A methionine on a helix of the target lies at the centre of this binding site, with serines, a leucine and charged residues around it. The target is the carrier domain of the non-reducing polyketide synthase tpeB from Talaromyces stipitatus, and its partner is a 92-residue minibinder. All structures and binding outcomes here are computed, and none has been checked by experiment.

Target sequence: ANYANIVLDIVLSQTGFDKDDVLPSTRFDDMGLDSLCTMEVVSLVREQTGLDLPASFFHHHPTVADVRKNLGPNT

Starting binder: MSRFEQKLRKFLSLMHELYMKGRLTKEEVQGFTESFVIENVPVDTSSPAFKEMIAELKERLFELLEKYPNSKEAFVEEFASFLMSKVAEYRQ

Here is the predicted structure of the unmutated complex.
Amino acid sequence: ANYANIVLDIVLSQTGFDKDDVLPSTRFDDMGLDSLCTMEVVSLVREQTGLDLPASFFHHHPTVADVRKNLGPNT
Amino acid sequence: MSRFEQKLRKFLSLMHELYMKGRLTKEEVQGFTESFVIENVPVDTSSPAFKEMIAELKERLFELLEKYPNSKEAFVEEFASFLMSKVAEYRQ
């Protein structure tokens, strides 16, 4: 499975951000991802994949490209 | 009530719900509380005052989650009041 795609799909679902507007440089805070939404995302990612994303994950990986690099197919 | 307080109450309500359902760990609820403060309060994360505030919030969070496992409303009321008081002290 491609965990980066799963995480990004969940973020898009929770924020309502249009997937057609997503670029590698798109920042999650610009998509509307706040700590409330992040709690739901982390909970859903664990439920769907078993990955334990830390609460600070999107602070340390603030763009779409950062998540793809961290959770891409080679992880 | 203020936009900060409204946002805080929604945040705490969801956190209590997810924690009690076993969807978040103790470490995660502490981390999300810290993240909320960083996102919504102008802070210097390297300062001793910030670190002290966060330590106090983390300790109290655990006490109140244990005190109110069945009352989201009581948890939110008491912890929101505590958090807002600590933020006010920090900003002095």

Initially, binder F11, L14, M15 and L18 in helix 1, L24 in the following loop and F32 in helix 2 surround that methionine, target M39. Each trial edits the baseline, the best binder so far, and is compared with it.

Problem 1. Binder loop residue R23 makes a backbone hydrogen bond to target R46 and a salt bridge with target E47. Could R23W boost predicted affinity?

Solution. Yes, it likely boosts binding greatly. W23 keeps the hydrogen bond and lies against target S43, R46 and E47, where its broad ring probably buries more surface. Binder K10 also gains a salt bridge with target E40, and binder E28 a hydrogen bond to the backbone of target A55. R23W joins the baseline.

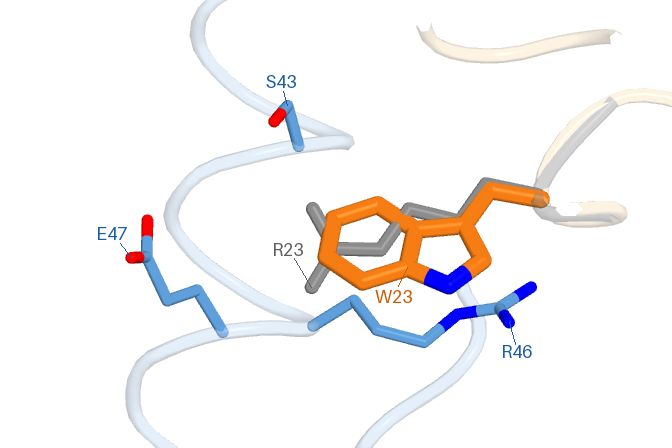
R23W, with the old binder laid onto the new pose, showing the old side chain in gray, the new in orange and target S43, R46 and E47 in blue. These views use one predicted model apiece and draw its polar contacts as dashes; the text counts only contacts that most of the models share.

Problem 2. In binder helix 2, F32 touches target S35, T38, M39 and A55, while E39 hydrogen-bonds to the side chain and backbone of target S35. Would you keep F32W+E39Q or drop it?

Solution. Drop it; predicted binding suffers badly. The variant cannot be placed reliably, so its contacts are unknown. Tryptophan may be too bulky here, but either edit could be responsible.

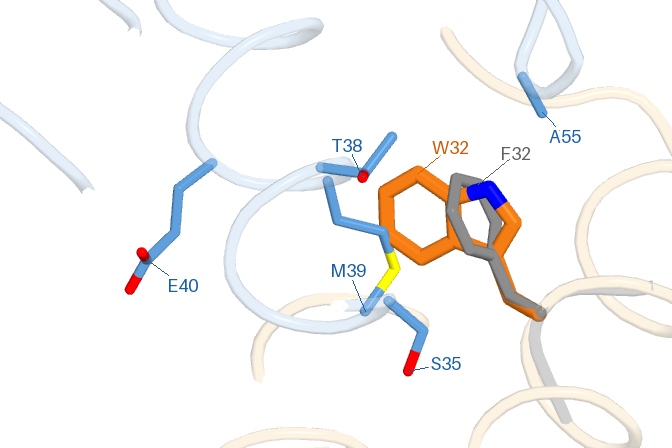
F32W, laid onto the earlier design's pose, near target S35, T38, M39 and A55.

Problem 3. In binder helix 2, E28 touches target A55 and hydrogen-bonds to its backbone, while F36 grazes target S35. Any binding penalty expected from E28R+F36Y?

Solution. Yes, a large predicted penalty. R28 shifts to target D52, L53 and P54, making backbone hydrogen bonds and a salt bridge with D52, while Y36 remains marginal. These gains apparently fail to offset the losses, which include the bond to target A55 and binder K10's salt bridge.

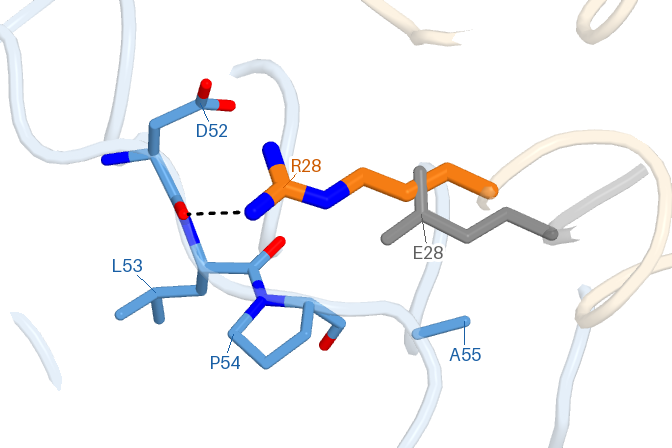
E28R beside target D52, L53, P54 and A55.

Problem 4. Statement: E28I, which replaces the glutamate bonded to target A55, would impair modelled recognition of the target. True?

Solution. True, recognition is predicted to be severely impaired. I28 still touches target A55, but its side chain cannot accept a hydrogen bond. This single edit suggests that the bond matters more than mere contact.

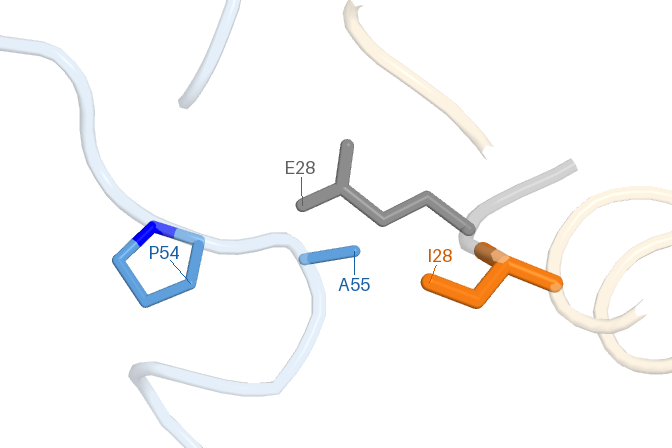
E28I next to target P54 and A55.

Problem 5. Binder E28 and E39 hydrogen-bond to target A55 and S35, respectively. Could E28Y+E39L strengthen predicted binding?

Solution. No, it likely reduces binding sharply. No dependable arrangement of the complex emerges. Removing both carboxylates plausibly leaves helix 2 without its polar anchors, though the two effects cannot be separated.

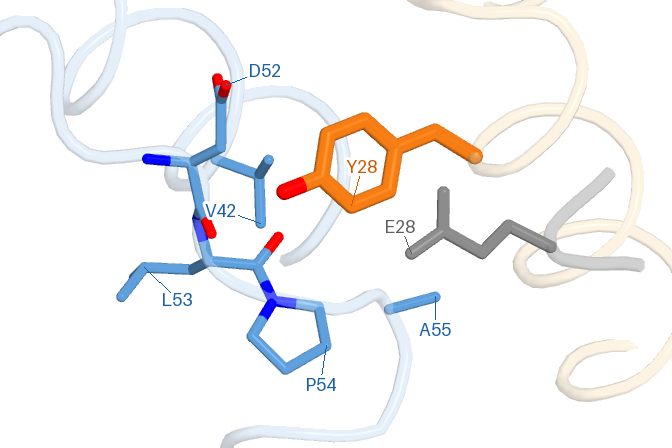
E28Y with target V42, D52, L53, P54 and A55.

Problem 6. Binder F11, in helix 1, rests against target L36 and M39. Would you keep the F11W variant or drop it?

Solution. Drop it; computed binding suffers greatly. W11 touches the same residues, so the contacts do not explain the loss. Perhaps the larger ring fits this hydrophobic patch less comfortably.

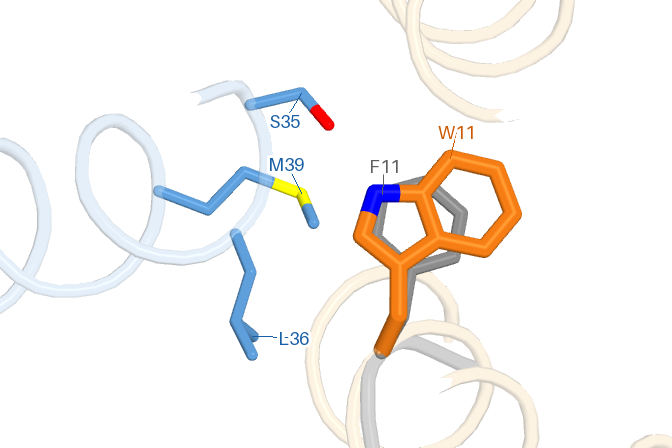
F11W near target S35, L36 and M39.

Problem 7. Binder F32 lies against target S35, T38, M39 and A55. Any predicted binding penalty from F32I?

Solution. Essentially none is predicted, and no bonus either, so the baseline keeps F32. I32 touches only target S35 and M39. Binder L24 gains contact with target M39, while binder K10 loses its salt bridge. A smaller hydrophobic side chain seems sufficient at position 32.

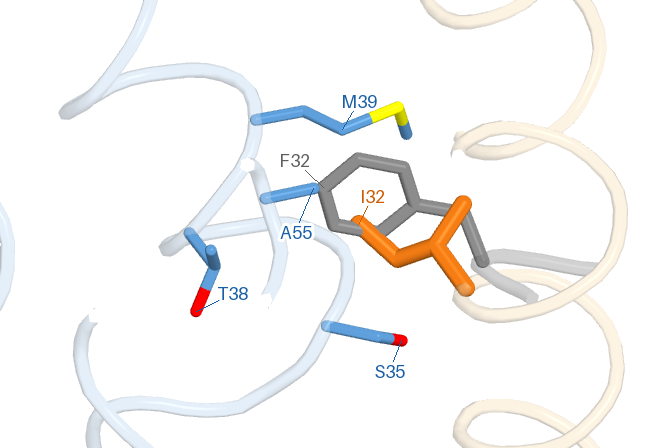
F32I among target S35, T38, M39 and A55.

Problem 8. Binder F11 and F32 meet target M39 from different helices. Statement: F11E+F32Q would impair predicted recognition. True?

Solution. True, modelled recognition deteriorates severely, and the binder's placement is too uncertain to assign contacts. Charged and polar groups are costly to take out of water, so they probably make poor partners for target L36 and M39. Neither edit is tested alone.

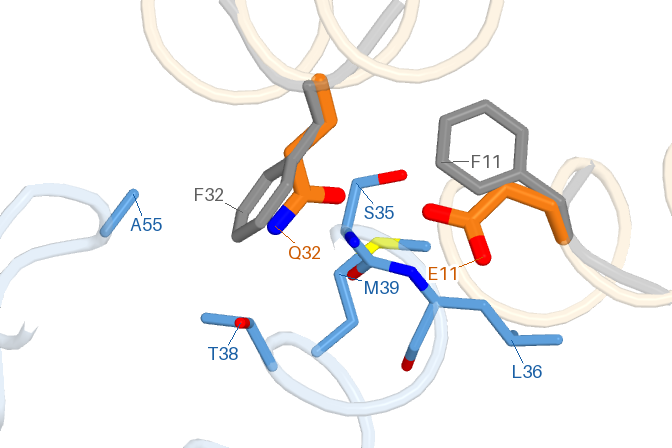
F11E+F32Q, laid onto the earlier design's pose, with target S35, L36, T38, M39 and A55.

Problem 9. Binder loop residue G22 brushes target R46, and binder S35, in helix 2, just reaches the target's own S35. Could G22V+S35L raise computed affinity?

Solution. No, binding likely falls steeply. L35 reaches target A55 and H59, but V22 has no stable contact, and binder K7 and K10 lose their salt bridges to target D34 and E40. Valine may strain a loop suited to flexible glycine, or leucine may shift the binder.

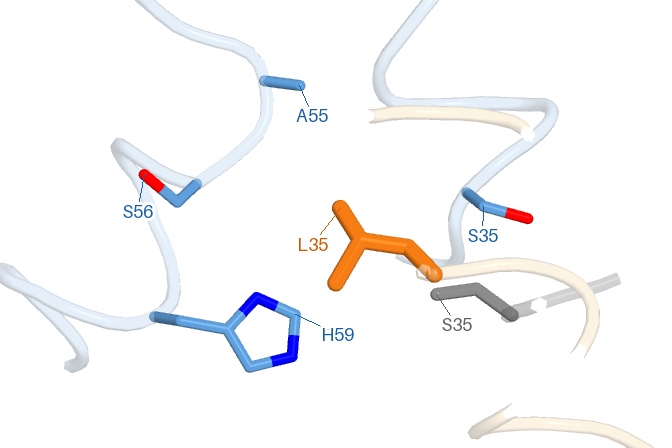
Binder edit S35L with target S35, A55, S56 and H59.

Problem 10. In binder helix 1, K10 touches target L36 and pairs with target E40, while L18 contacts target M39 and S43. Is K10E+L18F one to keep or drop?

Solution. Drop it; predicted binding is much weaker. F18 retains leucine's partners, and E10 still touches target L36 but loses the salt bridge. Placing a negative charge near target E40 is a plausible cause, although the bulkier F18 could contribute.

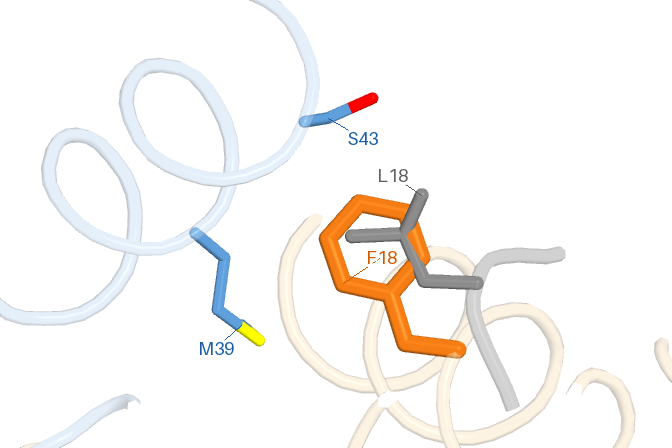
L18F beside target M39 and S43.

Problem 11. Neither binder R3, in helix 1, nor binder F62, in helix 3, contacts the target consistently. Any modelled binding penalty from R3P+F62L?

Solution. None; it is a predicted bonus, and both edits enter the baseline. P3 and L62 also lack stable target contacts, though binder F11 now reaches target S35. The contacts explain little here; an indirect adjustment of the binder's fold is possible.

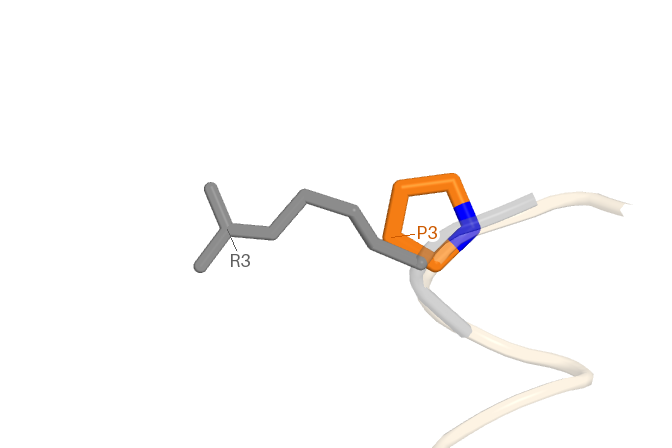
R3P, with no target residue close enough to be drawn.

Problem 12. Binder W23 covers target S43, R46 and E47, while binder E52, in helix 3, has no regular target partner. Statement: W23Q+E52N would impair computed recognition. True?

Solution. True, and the predicted loss is large. Q23 hydrogen-bonds to target S43 and R46 but lacks the ring's packing. Binder E28 trades its bond to target A55 for a salt bridge with target R46, and binder K10's bridge disappears. This partly reverses trial 1, which points toward W23Q without excluding E52N.

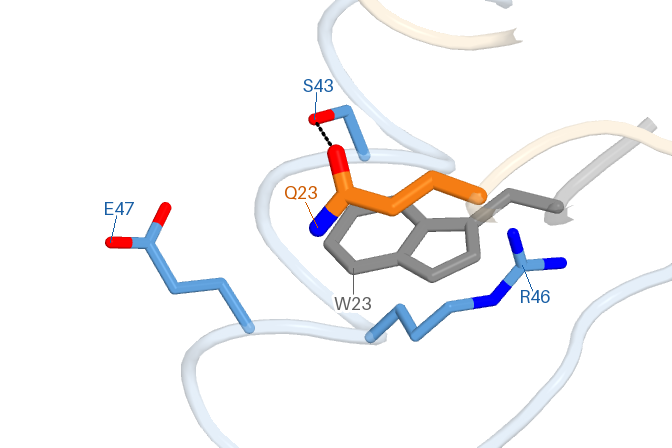
W23Q alongside target S43, R46 and E47.

Problem 13. Binder loop residue L24 only skims target M39, while binder F32 contacts target S35, T38, M39 and A55. Could L24F+F32L boost expected affinity?

Solution. Yes, it likely boosts binding, and both edits are carried forward. F24 settles against target M39, V42 and A55, while L32 retains target S35, M39 and A55. The smaller leucine may leave room for the new ring to cover this hydrophobic patch, but the credit belongs to the pair.

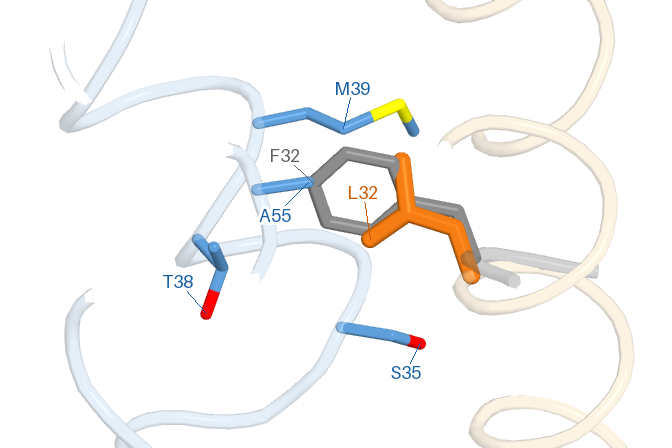
F32L with target S35, T38, M39 and A55.

Problem 14. Binder F11 contacts target S35, L36 and M39, and binder L18 contacts target M39 and S43. Would you keep F11M+L18M or drop it?

Solution. Drop it; modelled binding suffers heavily. M18 keeps the same partners, but M11 hardly reaches those of the phenylalanine. Together with F11W, this suggests that position 11 depends on shape as well as hydrophobicity, though L18M may share the blame.

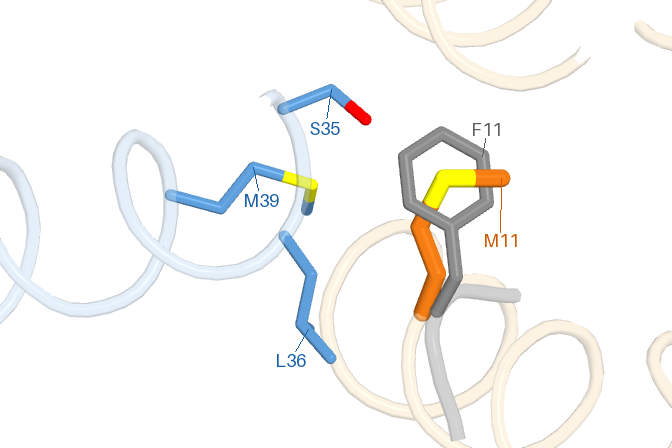
F11M near target S35, L36 and M39.

Problem 15. Binder E28 bonds to the backbone of target A55, and binder F36 lightly touches target S35. Any predicted binding penalty from E28M+F36H?

Solution. Yes, a heavy one is predicted. H36 gains a hydrogen bond to target S35, while M28 touches target P54 and A55 without bonding. Binder F24 loses contact with target A55, and binder K10 loses its salt bridge. The missing glutamate is a likely cause, as in E28I, but F36H is not cleared.

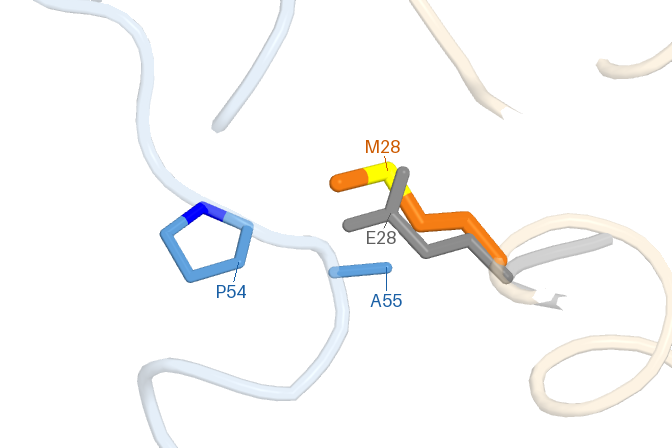
E28M next to target P54 and A55.

Problem 16. Statement: W23S, which replaces the ring lying across target S43, R46 and E47, would impair modelled recognition. True?

Solution. True, predicted recognition is far poorer, so W23 stays. S23 offers only a hydrogen bond to target R46. Designs with arginine, glutamine or serine here all trail their tryptophan counterparts, suggesting that broad packing matters more than extra polar bonds.

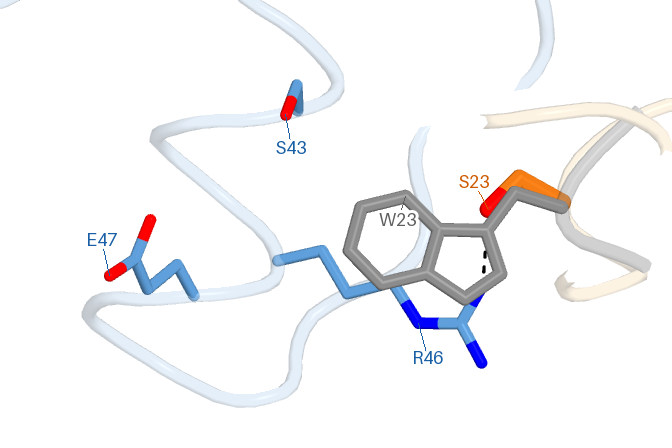
W23S with target S43, R46 and E47.

The best design overall comes from trial 13 and carries R3P+R23W+L24F+F32L+F62L. It is predicted to bind far better than the start, with a confidently modelled interface.

Final binder: MSPFEQKLRKFLSLMHELYMKGWFTKEEVQGLTESFVIENVPVDTSSPAFKEMIAELKERLLELLEKYPNSKEAFVEEFASFLMSKVAEYRQ

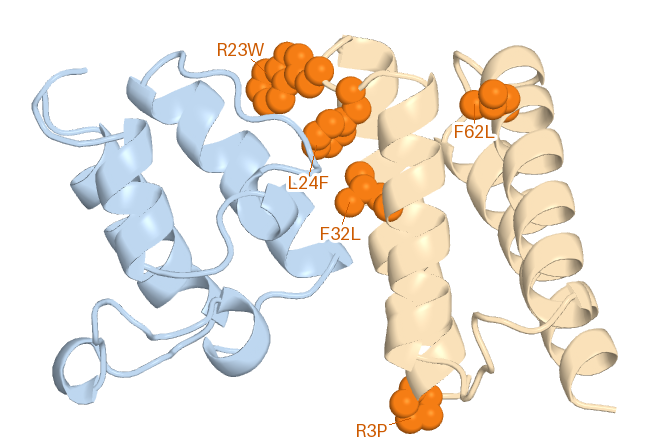
The final complex, with the target in pale blue, the binder in pale orange and side chains that differ from the start as orange spheres.

The predictions favor a fitted hydrophobic shell around target M39, built from binder F11, L14, M15, L18, F24 and L32. Phenylalanine is the best side chain tried at position 11. Position 32 accepts phenylalanine or isoleucine, and does well with leucine when paired with F24. Position 23 favors tryptophan spread across target S43, R46 and E47. Away from the interface, P3 and L62 help as a pair for unclear reasons.

Around this core, the favored design keeps its polar anchors: binder E28 to the backbone of target A55, binder E39 to target S35, and binder K7 and K10 to target D34 and E40. Of these, only E28 is tested by a single edit. The predictions argue against replacing that glutamate, shrinking W23 or enlarging F11. Less directly, the paired edits warn against polar side chains in the shell and a reversed charge at binder position 10. In these models, new contacts at the edge do not make up for lost anchors.